Substitutions in a minibinder against a Mesonia general stress protein

The target is a general stress protein from Mesonia, possibly a single domain of it: MSTVNKNDQEALEKLKNLTNSIETCMMLTGLDKRPIHANPMTQKKIDEEGNIWFLSPGDSEHNKNITQSRNTQLIYNDTQANTFVSVYGKTKIVLDDTILKDLYTSISDNWFNGVDDPNLTALKFTPTKAYYWDTKTNKFISFLKIAKGSITGEKQDIGKKGHLDL

The starting binder has 87 residues: DKELEKAFKKAVEKLKKGIGIQVQPRVKLGGEIVALSLLFLLSDDGKSLDVSIRMIPSESFKQNPELLKESYKKIYKEIEKARKALQ

Structure prediction before any mutation:
Amino acid sequence: MSTVNKNDQEALEKLKNLTNSIETCMMLTGLDKRPIHANPMTQKKIDEEGNIWFLSPGDSEHNKNITQSRNTQLIYNDTQANTFVSVYGKTKIVLDDTILKDLYTSISDNWFNGVDDPNLTALKFTPTKAYYWDTKTNKFISFLKIAKGSITGEKQDIGKKGHLDL
Amino acid sequence: DKELEKAFKKAVEKLKKGIGIQVQPRVKLGGEIVALSLLFLLSDDGKSLDVSIRMIPSESFKQNPELLKESYKKIYKEIEKARKALQ
Repeated sequence: MSTVNKNDQEALEKLKNLTNSIETCMMLTGLDKRPIHANPMTQKKIDEEGNIWFLSPGDSEHNKNITQSRNTQLIYNDTQANTFVSVYGKTKIVLDDTILKDLYTSISDNWFNGVDDPNLTALKFTPTKAYYWDTKTNKFISFLKIAKGSITGEKQDIGKKGHLDL
Repeated sequence: DKELEKAFKKAVEKLKKGIGIQVQPRVKLGGEIVALSLLFLLSDDGKSLDVSIRMIPSESFKQNPELLKESYKKIYKEIEKARKALQ
């Protein structure tokens, strides 16, 4: 179910265009920790709802940080093009076979032992706030602000799950 | 299987501390060693537990629906034990 309105759709399209021109970001996780954890990540796709998808090792420090707190900052930086984008949002770890197969390409073989590697996970990053560097004004300009409710949406059946009341 | 029980024991220890965890044990199911990926997440209020399961069996294992059913039944039994341990 889509909760994206027209203004949000235009902002997400701008985000898609800016980040696709760069593809690789620094992903910041553990935002309450010192130092904040930062690692490079290359996006695999941006879906129609504006989520940015990555493949990620399940035993990575950033995956561990995400299990404790979903809060994530992505920094896209292209000094040649003078393009700088900062995106805040929330990340979810996804183990769904269909999604993993959709994201997996031959380049992924450099990092994983095929799509059936048990260490393979997907990360779904849902943006809520974004800024870009405007070279005409020398300012970071807010161009995306999505209400928290629209990113929390309905729980989707992602892979095989057990949900238990405690 | 000892490895499945060990993986769940490790997860319960982390969950009692309020810490989500992913474990990737190799367990004996249906007569063969199967790689699992298990993700354990607590709700923000601590009142519910989500477990995501990825099973990576051989092709012949995958083609046997009875083995799949029994394998998931074993995993769900361990999930229920974990729920009780967290209460």

All structures and binding changes here come from computer prediction, and none is measured in the lab.

1. Does Y76W strengthen the binder's hold on the target? Yes, it is predicted to. Y76, in the binder's third helix, only grazes target K160. Tryptophan lies against target G159, K161, G162 and L164 and hydrogen bonds to the G159 backbone. Glycines leave the main chain exposed, which probably suits a broad, flat ring with an NH to donate. This mutant becomes the parent sequence.

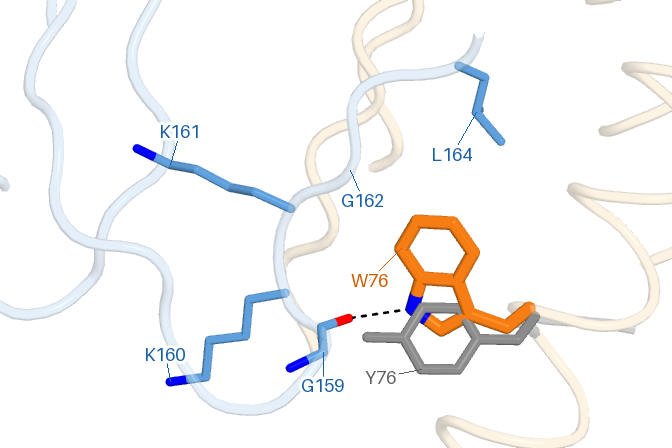
Y76W beside target G159 to G162 and L164, with the old side chain gray, the new one orange and target residues blue. Dashes in these pictures mark polar contacts in a single prediction; the text counts only contacts that most of the models share.

2. How would you characterise the outcome of I19T/Y72H? Predicted binding is impaired. Threonine at binder loop position 19 still touches target Q68, as isoleucine does. In the third helix, Y72 covers target G159 and K160, but the smaller histidine reaches only G159. Binder W76 also loses its hydrogen bond to target G159 and its contact with L164, so Y72 may help seat its neighbour. The parent sequence stays.

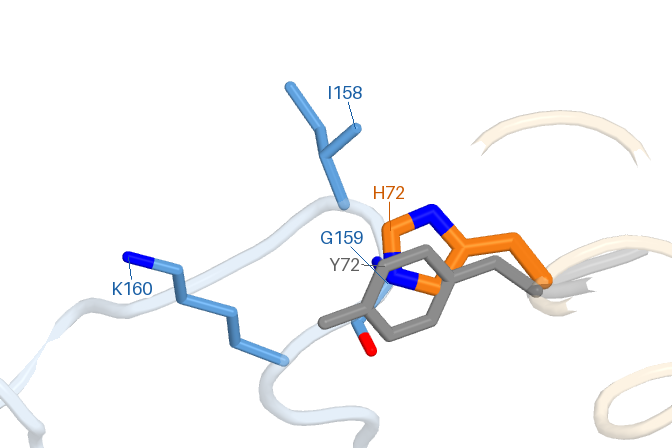
Y72H near target I158, G159 and K160.

3. What's the verdict on G20A? Unfavourable, with weaker binding expected. G20, in the binder's first strand, uses its backbone to hydrogen bond to T67 in a target helix. Alanine touches T67 but loses that bond, and binder I19 comes away from target Q68. Even a methyl group seems to prevent the close approach that glycine allows. The substitution is dropped.

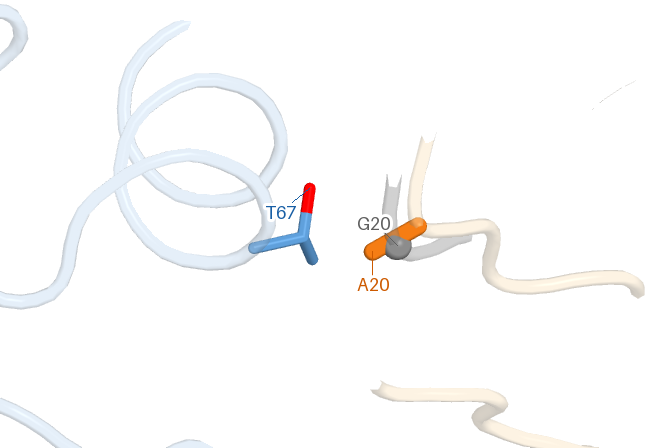
G20A next to target T67.

4. Does I56L/Y72W/L86F tighten binding? No, modelled binding gets weaker. Leucine at binder loop position 56 keeps isoleucine's contacts with target D116 and P118. In the third helix, W72 retains target K160 but gives up G159, and F86 loses leucine's contact with target L166. Binder Q24 and S37 gain hydrogen bonds to the target P118 backbone, while A35, I53 and W76 lose contact with target P118, K160 and L164, respectively. The larger rings may fit poorly, though neither is tested alone. The parent sequence is unchanged.

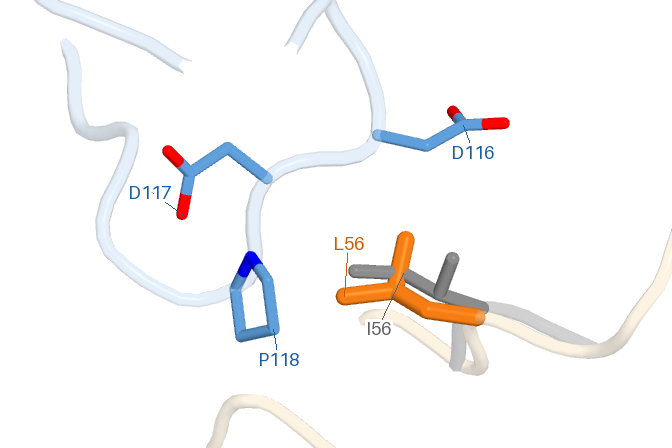
I56L beside target D116, D117 and P118.

5. How would you describe the effect of I19K/S52Q? Binding is predicted to improve. Lysine at binder position 19 keeps the contact with target Q68 and adds a hydrogen bond from its own backbone. In the binder's fourth strand, S52 simply rests against target L95, whereas glutamine also hydrogen bonds to the backbone of I93 and L95. Its longer reach and amide tip plausibly suit that stretch of main chain, but either substitution could account for the gain. Both enter the parent sequence.

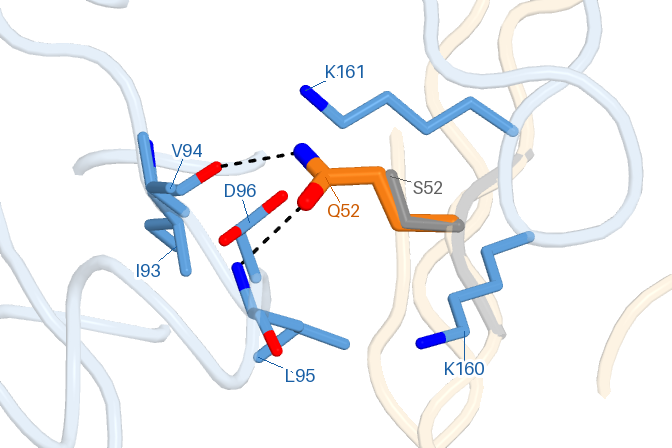
S52Q among target I93 to D96, K160 and K161.

6. What's the verdict on K77E? Neutral, with computed binding about the same. Position 77 follows W76 in the binder's third helix, but neither lysine nor glutamate makes lasting contact with the target. That probably explains why reversing the charge matters so little. The parent sequence keeps K77.

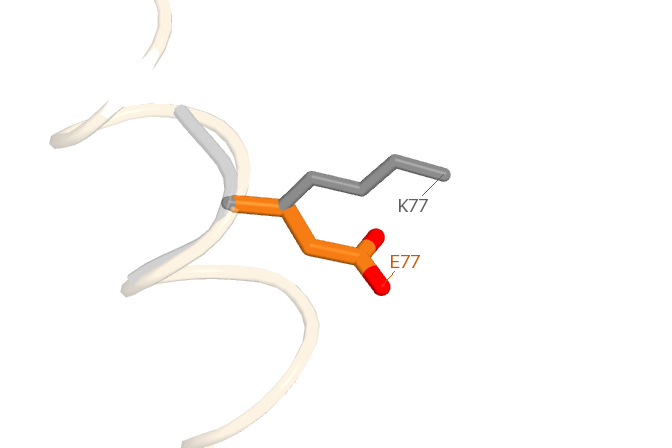
K77E, with no target residue close enough to be drawn.

7. Does S37R/I56V/I79V give a firmer hold? No, the predicted hold is weaker. S37, in the binder's third strand, only brushes target L95 and P118. Arginine reaches G58 and L95 and hydrogen bonds to N119 and the P118 backbone. The two valines keep the isoleucines' contacts, V56 with target D116 and P118, and V79 with L164. However, binder G20 and Q24 lose their hydrogen bonds to target T67 and N119, and binder R54 no longer lies against target D97. The bulky arginine may win its contacts at the expense of established ones. This mutant is set aside.

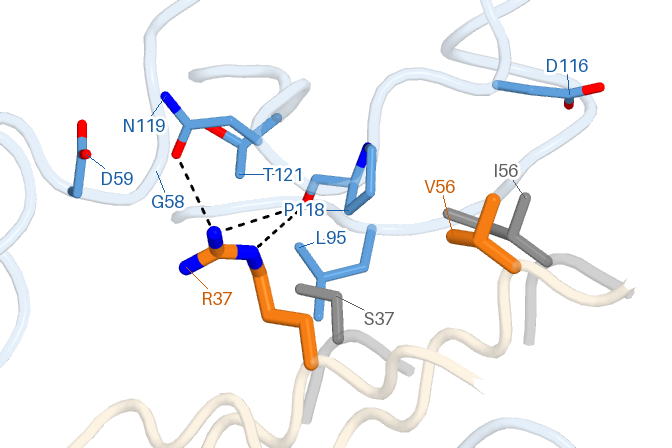
S37R and I56V near target G58, L95, D116, P118 and N119.

8. How would you characterise binding after Q22L/A35P/I56V? It is improved in the prediction. Q22, in the binder's first strand, makes only glancing contacts, while leucine settles against target G58, a spot that may favour a nonpolar side chain. P35 in the third strand keeps alanine's contact with target P118, and V56 stays against D116 and P118. Binder Q24 and S37 gain hydrogen bonds to the P118 backbone, and S37 meets target L95, although binder R54 loses its salt bridge to target D116 and I79 eases off L164. I56V also appears in mutant 7, so its own contribution is unclear. All three substitutions join the parent sequence.

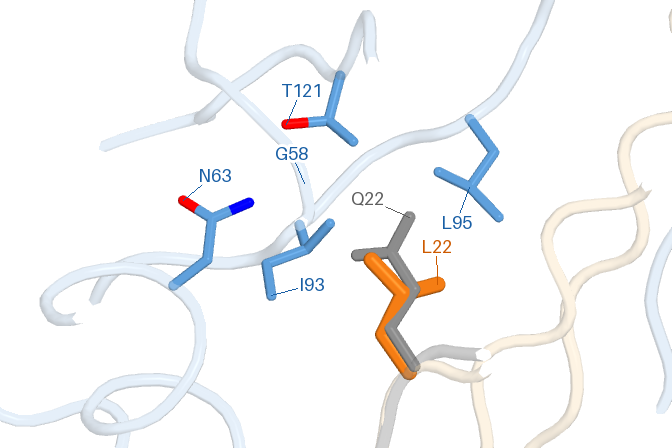
Q22L among target G58, N63, I93, L95 and T121.

9. What's the verdict on K47A/I79F/R83S? Unfavourable, as predicted binding weakens. Alanine at binder loop position 47 preserves the backbone pairing with target L166, which needs no lysine side chain. In the third helix, F79 touches target L164 more fully than isoleucine, but binder W76 loses that contact. R83 stretches along target L164 and L166 and hydrogen bonds to the D165 backbone, while serine hardly reaches L164. Binder L49 also loses L166, so poorer coverage of the target's terminal leucines is a likely cause. None of these substitutions is kept.

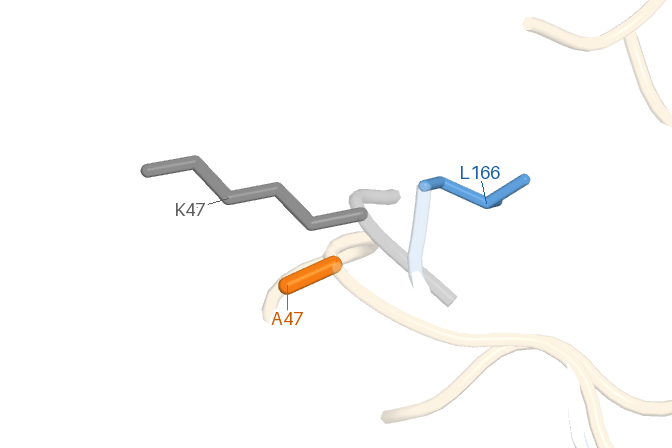
K47A beside target L166.

10. Does I21T/L41F/D50N strengthen the interaction? No, it is expected to weaken. Position 21, in the binder's first strand, only skims target T67 with either side chain. N50 in the fourth strand keeps aspartate's hydrogen bond to target H163. The clearer change is in the third strand, where L41 rests against T67 and phenylalanine does not, while binder K19 loses its backbone hydrogen bond to target Q68. The rigid ring may sit badly beside this target helix, though it is not tested separately. The parent sequence stands.

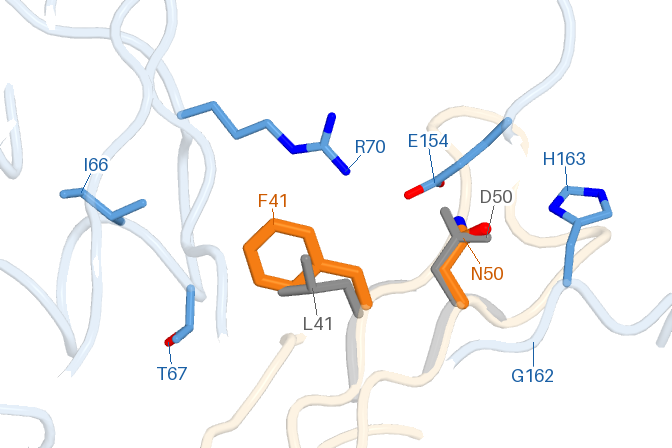
D50N and L41F, with target residues including T67, E154 and H163.

11. How would you describe the outcome of Q24R/R54K/L86R? Modelled binding is greatly impaired. At binder loop position 24, arginine keeps glutamine's hydrogen bond to target N119 but loses the one to the P118 backbone. In the fourth strand, K54 retains arginine's contacts with target L95 and L100 and its bonds to the backbone of V115, D117 and L120, but lacks the salt bridge to D97. Arginine's longer, forked tip may be needed to serve all these partners together. R86 largely gives up leucine's contact with target L166, and binder P35 and S37 lose target P118 and L95. With losses at every substituted site, none can take the whole blame. The mutant is discarded.

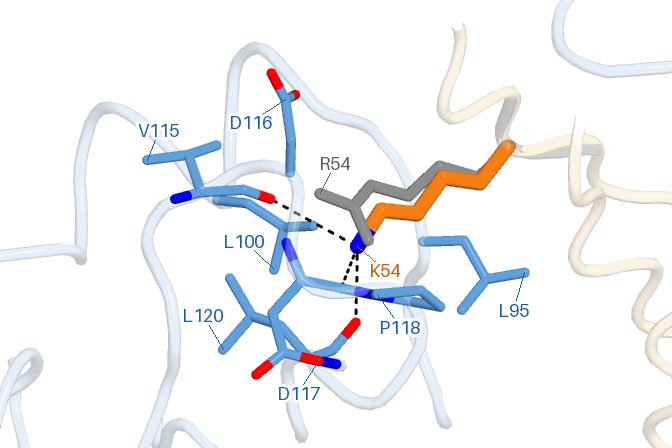
R54K among target L95, L100, V115 to P118 and L120.

12. What's the verdict on L49V/Q52E? Unfavourable, with weaker computed binding. Both positions lie in the binder's fourth strand. Valine keeps the backbone pairing and side-chain contact with target L164 but, being shorter than leucine, misses L166. Glutamate hydrogen bonds to the backbone of target L95 and D96, where glutamine bonds to I93 and L95. A carboxylate normally cannot donate a hydrogen bond, which may explain the loss of I93. Binder I79 also replaces W76 against target L164. The parent sequence keeps L49 and Q52.

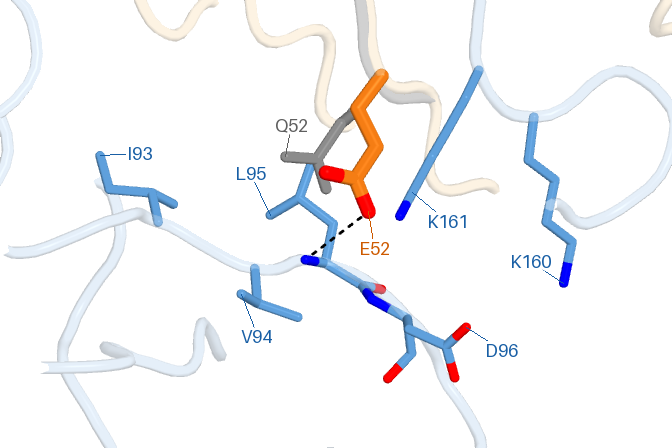
Q52E near target I93 to D96, K160 and K161.

13. Does L41I/V51F/R54E improve the binder's grip? No, predicted binding is far weaker. The mutant cannot be placed reliably on the target, so its contacts are unknown. In the parent sequence, L41 touches target T67, V51 in the fourth strand pairs with the target G162 backbone, and R54 forms a salt bridge with target D97. Glutamate would bring a negative charge to that acidic site, a plausible cause, though the bulk of F51 or the branching of I41 could contribute. Nothing is carried forward.

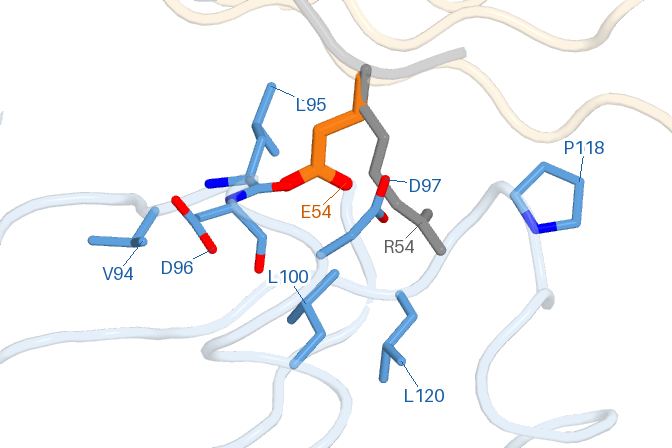
R54E, laid onto the earlier design's pose, near target L95, D96, D97 and L100.

14. How would you characterise the effect of Q24I/P35V/D50E? Binding is predicted to be impaired. Isoleucine at binder position 24 touches target P118 but cannot make glutamine's hydrogen bonds to P118 and N119. V35 keeps proline's contact with P118. E50 trades aspartate's hydrogen bond to target H163 for a salt bridge with K161, and comes close to the like-charged target E154. Binder R54 regains its salt bridge to target D116 but loses its bond to L120, and binder G20 loses its backbone pairing with target T67. The new interactions apparently fail to offset the lost ones, and the parent sequence stays.

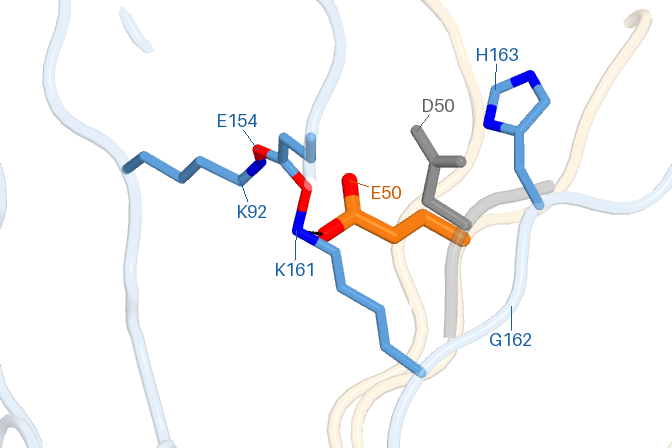
D50E among target K92, E154 and K161 to H163.

15. What's the verdict on K19I/Q52N? Strongly unfavourable, with much weaker binding predicted. Restoring isoleucine at binder position 19 keeps the contact with target Q68 but removes the backbone hydrogen bond. N52 still touches target K161 but loses L95 and the hydrogen bonds to I93 and L95. It has glutamine's amide on a shorter arm, which suggests that reach matters. Binder G20 and Q24 also lose bonds to target Q68 and N119. Neither substitution is adopted.

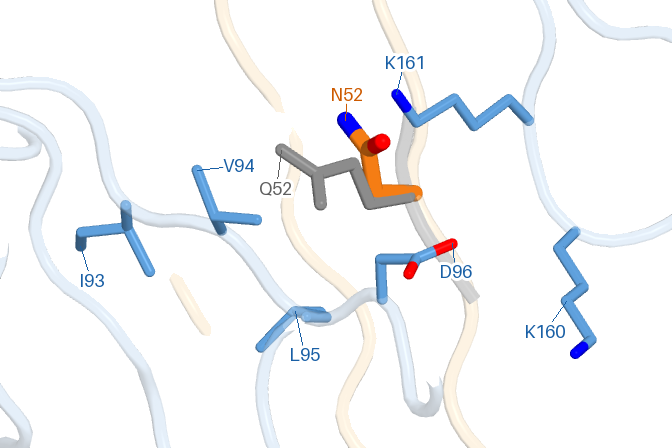
Q52N near target I93 to D96, K160 and K161.

The best design overall is mutant 8, which carries I19K/Q22L/A35P/S52Q/I56V/Y76W and is predicted to bind far better than the start, with a confidently modelled interface: DKELEKAFKKAVEKLKKGKGILVQPRVKLGGEIVPLSLLFLLSDDGKSLDVQIRMVPSESFKQNPELLKESYKKIWKEIEKARKALQ

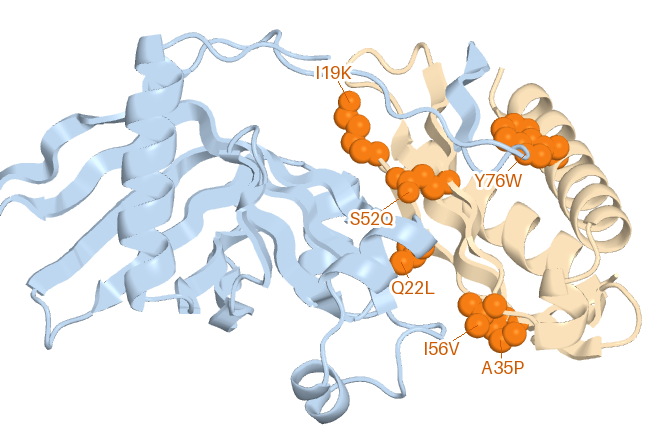
The whole final complex, with the target pale blue, the binder pale orange and side chains that differ from the start as orange spheres.

For this target, the predictions favor a binder whose positions 47, 49, 51 and 53 pair backbone to backbone with target L166, L164, G162 and K160. Over that stretch they favor tryptophan at binder position 76, tyrosine at 72, leucines at 49 and 86, and the long arginine at 83. Near target I93 to D97 and V115 to L120, they favor side chains able to hydrogen bond to main chain: binder R54, which also pairs with target D97, along with Q52, Q24 and a small S37. Compact P35 and V56 sit against target P118, and L22 against G58. Beside target T67 and Q68, the preferred binder residues are K19, G20 and L41.

The predictions argue against alanine at binder position 20, losing the arginine at 54, shortening or charging Q52, and trimming the side chains that cover target L164 and L166. Extra bulk at 37, 41, 72, 79 or 86 also accompanies weaker predicted binding. Only the substitutions at 20, 76 and 77 are tested alone, so the other preferences remain inferences from combinations.